Engineer: The target is a DUF4259 domain-containing protein from Longimicrobium sp.

Target sequence: MGAWGAGSFDNDDAVDWLADLEHARDLAPIDAAFATVTGEGEPGEPEASVAIAAAEVVAAIDGRPLADLPGEIVDWMASARLQPDPGLTERARAAVQRVRSSSGLKVLWGEGDPAEWYGHIDDLLGRLG

Starting nanobody, numbered sequentially: QVQLQESGGGLVQPGGSLRLSCAASGRTVSNVPVSWFRQAPGKEREFVAVAIGPGDNKFYADSVQGRFTVSRDDAKNTVYLQMNSLKPEDTAVYYCAILVKNDSGTARQYWGQGTQVTVSA

Modelled complex:
Amino acid sequence: MGAWGAGSFDNDDAVDWLADLEHARDLAPIDAAFATVTGEGEPGEPEASVAIAAAEVVAAIDGRPLADLPGEIVDWMASARLQPDPGLTERARAAVQRVRSSSGLKVLWGEGDPAEWYGHIDDLLGRLG
Amino acid sequence: QVQLQESGGGLVQPGGSLRLSCAASGRTVSNVPVSWFRQAPGKEREFVAVAIGPGDNKFYADSVQGRFTVSRDDAKNTVYLQMNSLKPEDTAVYYCAILVKNDSGTARQYWGQGTQVTVSA
Repeated sequence: MGAWGAGSFDNDDAVDWLADLEHARDLAPIDAAFATVTGEGEPGEPEASVAIAAAEVVAAIDGRPLADLPGEIVDWMASARLQPDPGLTERARAAVQRVRSSSGLKVLWGEGDPAEWYGHIDDLLGRLG
Repeated sequence: QVQLQESGGGLVQPGGSLRLSCAASGRTVSNVPVSWFRQAPGKEREFVAVAIGPGDNKFYADSVQGRFTVSRDDAKNTVYLQMNSLKPEDTAVYYCAILVKNDSGTARQYWGQGTQVTVSA
């Protein structure tokens, strides 16, 4: 995985996933991302990165976007015909908490100087509610 | 520079109605996500409603569902929050926010300064 920072979109896995989101007409890519990290086994670095990106999209839908949000997300929100989905925010929180506690992304960022990464994750959790 | 100005707040009795306006300048608000939040004294700012994109993609907090409606007037570059059946618990400063793309391909959220709504007998 190519990563250049600890932010939610500072890696190739998140950026590549945004291309998939842009072509979607619904929330399916978001829930698929959460499913890859909430099942059995520790999520790998790529799945964790995508789940964090998907959770950032949920935060944006909830009116609490990341401060320099990738514009593809706004384009998708403007073009997609989204339906209300009760529980989506709770699923996003659960996915983020799993990535925070046990994942390849925690291993990547949590062993050196983890304060920056945990700062980003805890900010996201706060925006989810 | 994007600027938002809320208006339409005031004092109203329980059961009454108000319509808040969020007028934007510096950027067209058609096709951008527009959110309403409120903050009561001593409480955290809380989500009220969002209108996402064109059409009927609108979501509401449980506490206002069925009583509040978001709408747009693209010709006036203005978003509205119609508040019906107001309760004392709705007393707060109401803020609008929009999420717009900039030239660098990222998006930023911009906030208005807020308008006070007071619901009291």

Analyst: All structures and binding outcomes here are computed predictions, not measurements.

Engineer: What do the nanobody mutations G53W, G55D and K101R do together?

Analyst: They are expected to reduce affinity, so the starting design remains the baseline. In CDR3, Arg101 repeats the contacts of Lys101, lying against the target's Gly71 and forming a salt bridge with Asp75. In CDR2, position 53 still only grazes the target's Met77 and Ala78, and 55 still has no lasting partner. These contacts don't explain the loss.

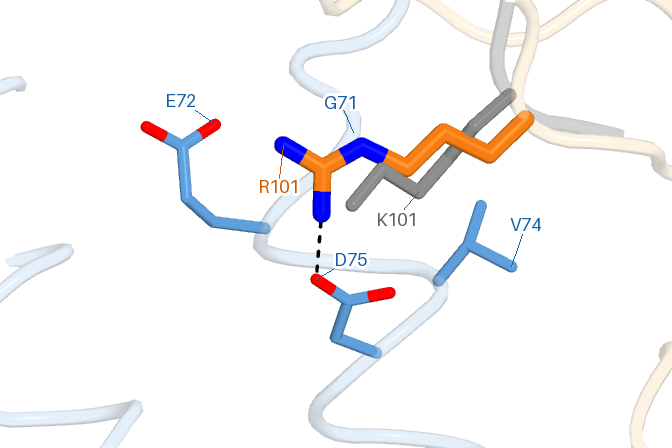
K101R near target Gly71, Val74 and Asp75, with the old side chain gray, the new one orange and target residues blue. The close-ups each come from a single predicted structure, whose polar contacts are dashed; the text follows the consensus of the predictions, so the two can differ.

Engineer: How about S35I in CDR1 with F59A in CDR2?

Analyst: The modelled interface deteriorates sharply, and the nanobody has no reliable placement. Ser35 only brushes the target's Gly63, but Phe59 rests on its Leu82, Gln83 and Pro84. Alanine probably cannot cover that loop as a ring does, though the bulkier Ile35 may also contribute.

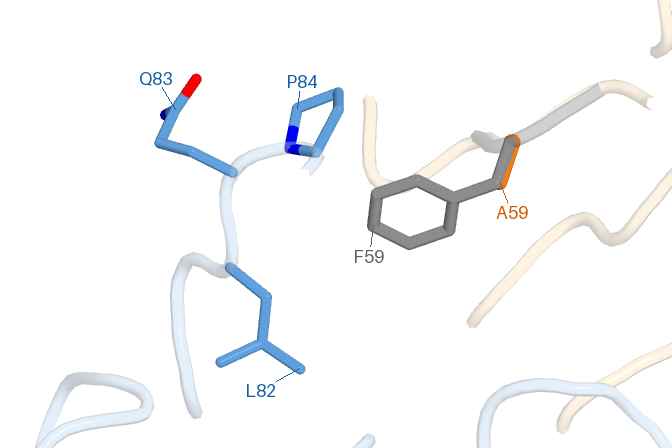
F59A, overlaid on the baseline pose, beside target Leu82, Gln83 and Pro84.

Engineer: What happens with G55N and, in CDR3, A107G?

Analyst: This candidate is predicted to boost binding and becomes the baseline. Asn55 reaches the target's Arg81, where glycine had no stable contact. Gly107 keeps alanine's backbone hydrogen bond to the target's Leu69, which the nanobody's Leu99 now also touches. Nearby, Pro54 shifts from target Ala78 to Ser79 and Ala80, while Asn57 loses its hydrogen bond to Ala80. Either mutation could be responsible for the gain.

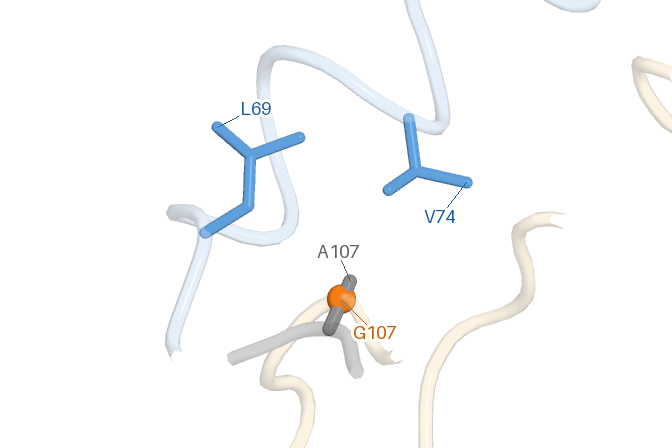
A107G beside target Leu69 and Val74.

Engineer: And G53K with N55V, both in CDR2?

Analyst: Predicted binding diminishes greatly. Val55 gives up asparagine's contact with the target's Arg81, and Pro54 comes away from target Ser79. Lys53, like glycine, only skims the target's Met77 and Ala78. The loop appears to lose contact without gaining anything from the long lysine.

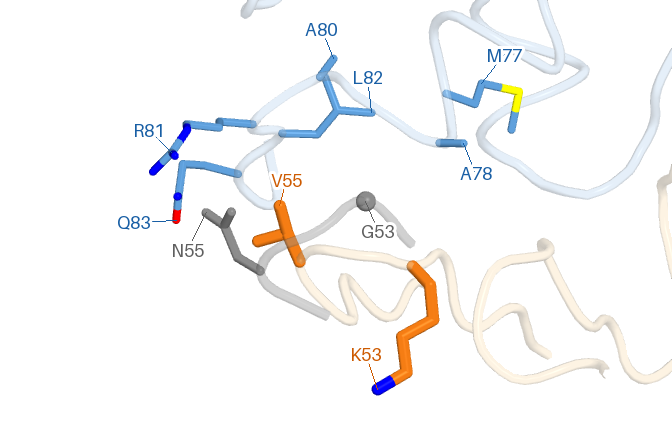
N55V and G53K near target Met77, Ala78, Ala80 and Arg81.

Engineer: What about P54L and G107H?

Analyst: They are expected to reduce affinity substantially, and no dependable binding arrangement emerges. In the baseline, Pro54 sits against the target's Ser79 and Ala80, and Gly107 bonds to its Leu69 backbone. Leucine may loosen a turn that proline stiffens, or histidine may crowd that close backbone approach.

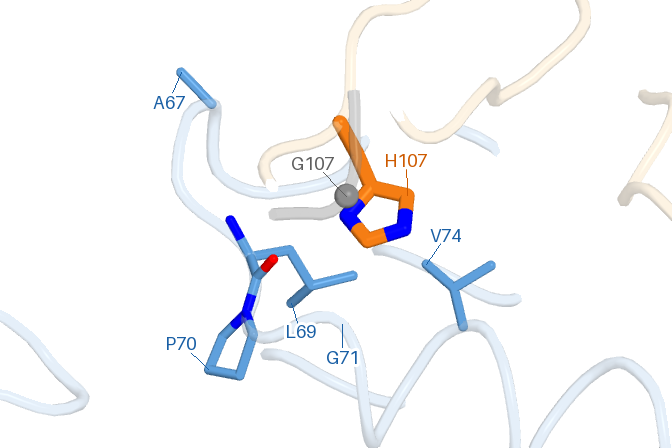
G107H near target Ala67, Leu69, Pro70 and Val74.

Engineer: Suppose the mutations are S35A, N55T and G107R.

Analyst: The modelled interface deteriorates badly, leaving the docking uncertain. Ser35 has little contact to lose, but Thr55 replaces the residue touching the target's Arg81, and Arg107 puts a long, charged side chain by its hydrophobic Leu69. Both are plausible causes, and this candidate cannot separate them.

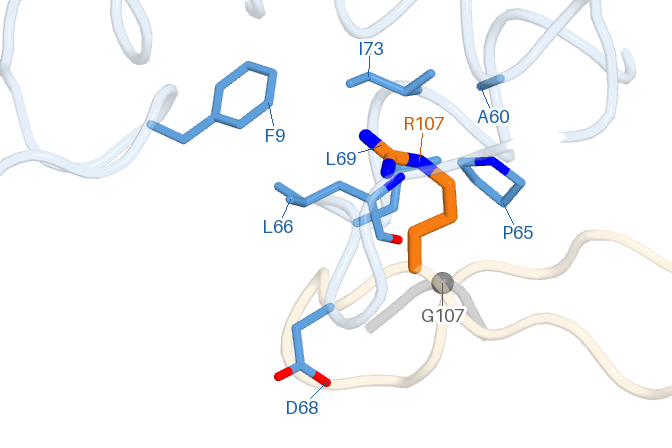
G107R, overlaid on the baseline pose, near target Pro65, Leu66, Asp68 and Leu69.

Engineer: How does N57F in CDR2 fare with G107I?

Analyst: The pair is predicted to diminish binding severely, with no trustworthy pose. Baseline Asn57 touches the target's Leu82 and hydrogen-bonds to its backbone, a bond phenylalanine's side chain cannot make. Branched Ile107 may also hinder the nanobody's backbone pairing with target Leu69.

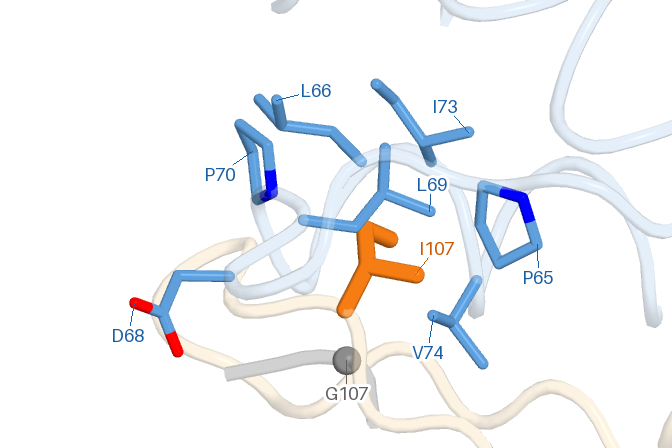
G107I, overlaid on the baseline pose, near target Pro65, Leu69 and Val74.

Engineer: Take P33L in CDR1, with L99F and G107D in CDR3.

Analyst: Expected affinity is much reduced, and the complex cannot be placed with confidence. Baseline Pro33 touches the target's Met77, while Leu99 nestles among its Pro65, Leu69, Val74 and Met77. Larger residues may overfill this hydrophobic patch, and Asp107 brings a charge beside it, close to the target's acidic Asp68.

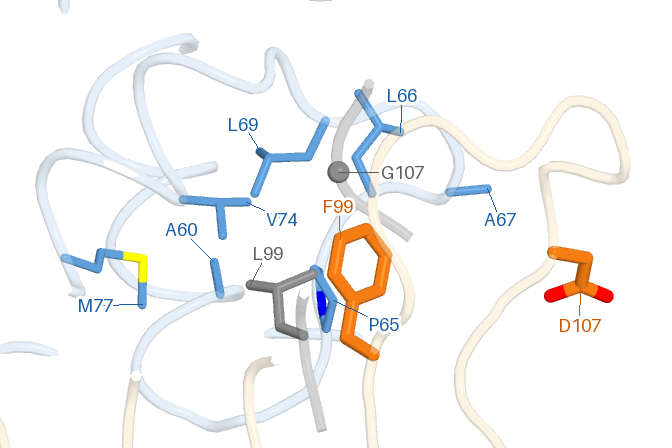
L99F and G107D near target Pro65, Leu69, Val74 and Met77.

Engineer: What comes of N57L with L99Y?

Analyst: Again the modelled interface deteriorates greatly, without a reliable pose. Leu57 has no polar side chain to bond with the target's Leu82 backbone. Tyr99 brings a broad ring and a hydroxyl to the nonpolar patch around target Val74, which may suit compact leucine better.

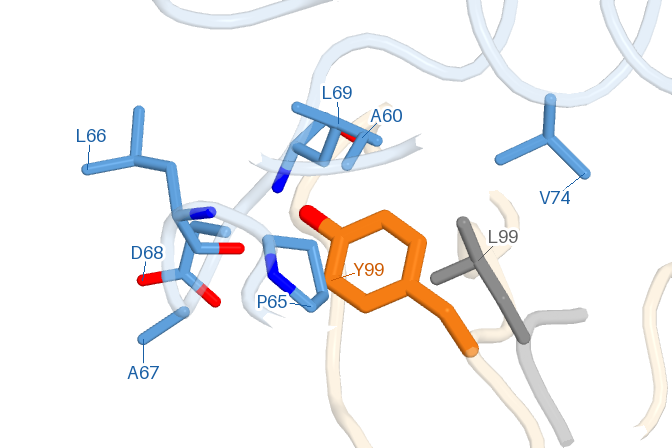
L99Y, overlaid on the baseline pose, near target Pro65, Leu69 and Val74.

Engineer: And F59I with L99D?

Analyst: These are expected to reduce affinity sharply, and the nanobody docks differently. Phe59's contact with the target's Pro84 disappears, as do Leu99's hydrophobic contacts, and neither replacement finds a consistent partner. Burying aspartate's charge in leucine's place would be costly, which may help explain the move.

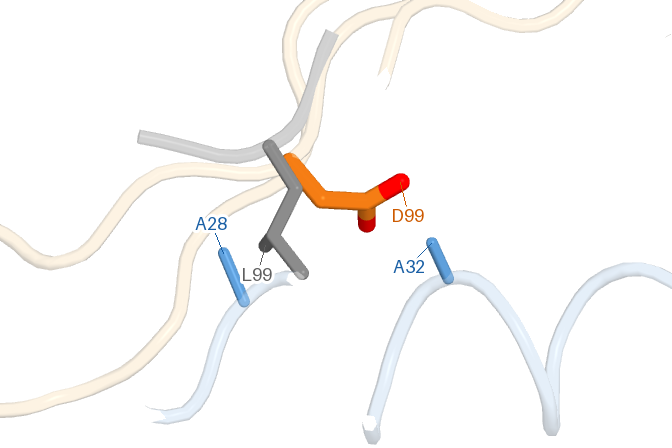
L99D, with the baseline nanobody overlaid on the candidate's pose, near target Ala28 and Ala32.

Engineer: What do K58T and F59W do in CDR2?

Analyst: The modelled interface improves, and both carry forward into the baseline. Phe59 has been touching just the target's Pro84, whereas Trp59 spans Leu82, Gln83 and Pro84. Thr58, like lysine, hardly meets the target, and Pro54 loses contact with target Ala80. The wider ring is the likelier source of the gain, though it isn't tested alone.

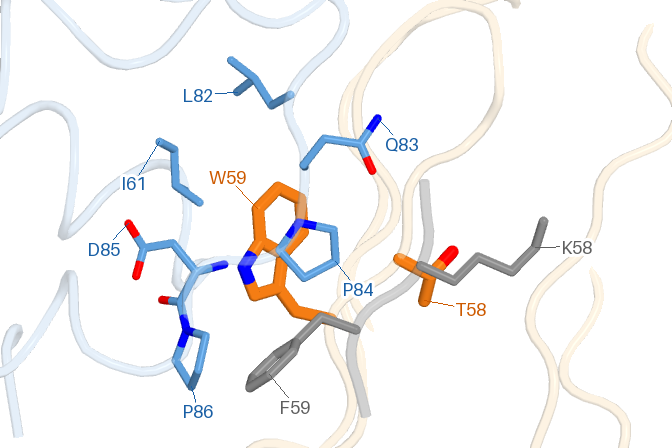
F59W and K58T near target Leu82, Gln83, Pro84 and Pro86.

Engineer: How about P33F with G107L?

Analyst: Binding is predicted to diminish steeply, and the placement becomes unreliable. Both mutations add bulk where small residues already meet the target, Pro33 at its Met77 and Gly107 at its Leu69. Extra hydrophobic surface presumably helps only where there is room for it.

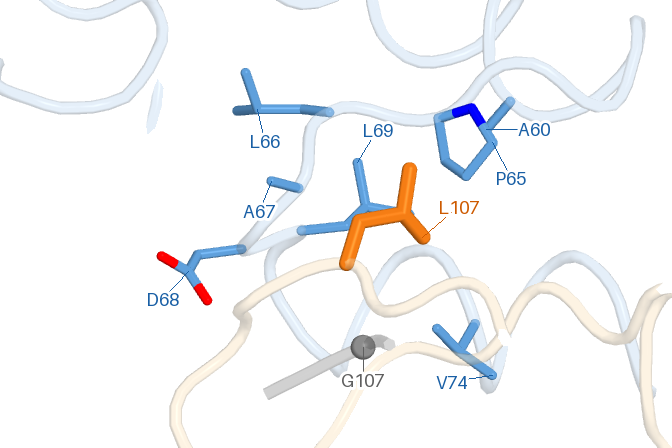
G107L, overlaid on the baseline pose, near target Pro65, Leu69 and Val74.

Engineer: What if N31S in CDR1 accompanies G107D?

Analyst: That is expected to reduce affinity greatly, with no convincing docked structure. Asn31 only grazes the target's Ala78, so suspicion falls mainly on Asp107. Its carboxylate could disturb the backbone bond to target Leu69 or be repelled by the neighboring Asp68.

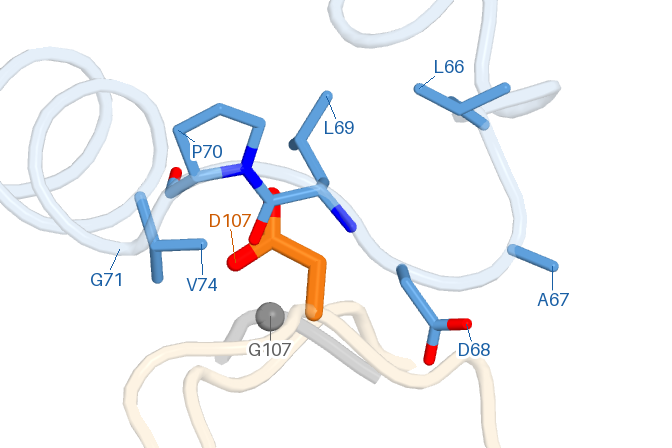
G107D, overlaid on the baseline pose, near target Asp68, Leu69 and Pro70.

Engineer: And T106S with Q109E, both in CDR3?

Analyst: The modelled interface deteriorates markedly, and the pose changes. Ser106 loses threonine's contact with the target's Asp68. Gln109 hydrogen-bonds to the target's Gly63 backbone and touches Pro65, but Glu109 instead forms a salt bridge with Arg64. Glutamate cannot donate a hydrogen bond as glutamine does, and the new charge pair apparently fails to compensate.

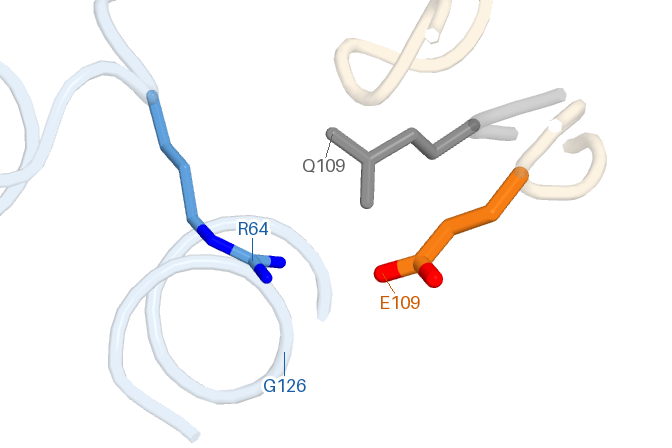
Q109E, with the baseline nanobody overlaid on the candidate's pose, near target Arg64 and Gly126.

Engineer: What is the result of K101S with G107F?

Analyst: They are predicted to diminish binding considerably. Ser101 trades the salt bridge with the target's Asp75 for a hydrogen bond. Phe107 lies against target Pro65, Leu66, Ala67, Leu69 and Val74, but the backbone bond to Leu69 is gone. Although Ile52 and Asn57 gain contacts elsewhere, Ile52 loses target Met77, and Leu99 loses both Leu69 and Met77. A ring can therefore fit at 107, seemingly at the expense of existing interactions.

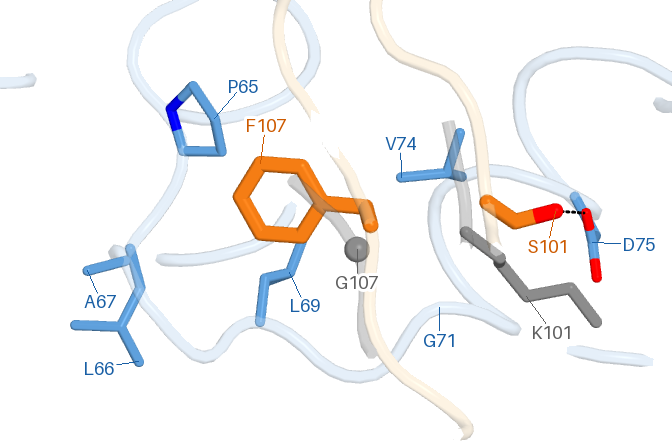
G107F and K101S near target Pro65, Leu69, Val74 and Asp75.

Engineer: What about N57Y in CDR2, with S104D and T106K in CDR3?

Analyst: This candidate is expected to enhance affinity and becomes the baseline. Tyr57 stretches along the target's Leu82, Gln83 and Pro84. Asparagine's hydrogen bond to the Leu82 backbone goes, but Asn55 now makes one, giving up a hydrogen bond to target Arg81 while resting against it. Trp59 leaves target Pro84, and Leu99 leaves Leu69. Lys106 touches target Asp68 as threonine does, perhaps with added charge attraction, and position 104 still has no regular partner. The mutations share the credit.

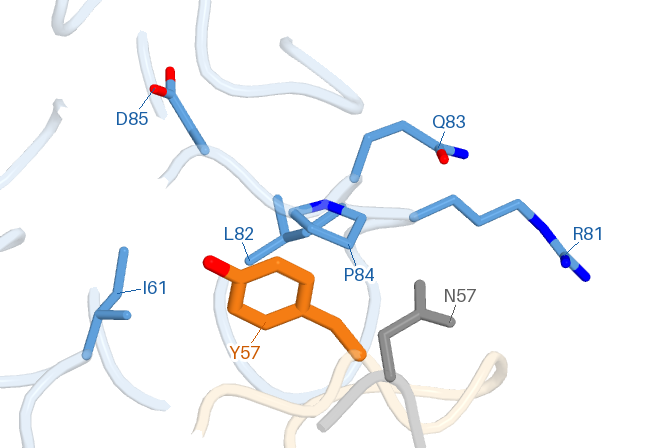
N57Y beside target Arg81, Leu82, Gln83 and Pro84.

Engineer: How do N55Y, L99F and R108D fare?

Analyst: The modelled interface deteriorates heavily, and the nanobody adopts another pose. Tyr55 loses the target's Arg81 and Leu82, only brushing Leu69, Gly71 and Val74. Phe99 leaves the hydrophobic patch for target Arg64 and Arg127. In CDR3, Asp108 forfeits arginine's salt bridge with target Asp68, plausibly because like charges repel.

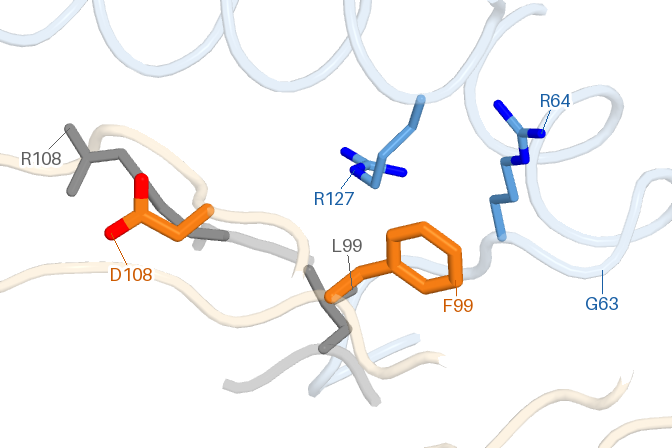
L99F and R108D, with the baseline nanobody overlaid on the candidate's pose, near target Gly63, Arg64 and Arg127.

Engineer: Which design comes out best overall?

Analyst: The one carrying G55N, N57Y, K58T, F59W, S104D, T106K and A107G. Its interface is modelled with confidence, and its predicted binding is far better than the starting design's.

Final sequence: QVQLQESGGGLVQPGGSLRLSCAASGRTVSNVPVSWFRQAPGKEREFVAVAIGPNDYTWYADSVQGRFTVSRDDAKNTVYLQMNSLKPEDTAVYYCAILVKNDDGKGRQYWGQGTQVTVSA

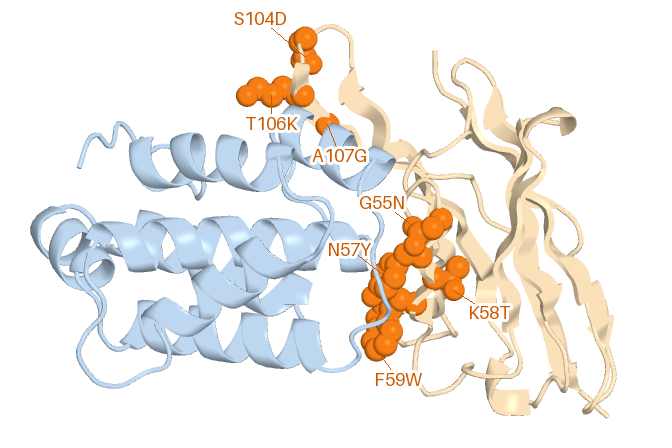
The whole final complex, with the target pale blue, the nanobody pale orange and side chains that differ from the start as orange spheres.

Engineer: So what does this target want from a binder?

Analyst: The predictions favor a CDR3 that pairs its backbone with the target's, Gly105 with target Gly71 and Gly107 with target Leu69. Positive side chains meet the target's acids, Lys101 at Asp75 and Arg108 and Lys106 at Asp68, while neutral Gln109 bonds to target Gly63. Compact, nonpolar Leu99, Pro33 and Ile52 gather around target Met77, with Leu99 also covering Pro65 and Val74. Framework Phe37 and Phe47 rest on the target's Asp62 to Arg64 stretch.

In CDR2, the predictions favor Gly53 bonding to the target's Met77 backbone, Pro54 against its Ser79 and Arg81, and polar Asn55 at its Arg81 and Leu82. Broad aromatics suit the loop beyond, with Tyr57 along target Leu82 to Pro84 and Trp59 on Pro86.

They disfavor anything larger than alanine at 107, rings or charge at 99, loss of the ring at 59, and acids at 108 or 109. Since every candidate combines mutations, each single-position preference remains an inference.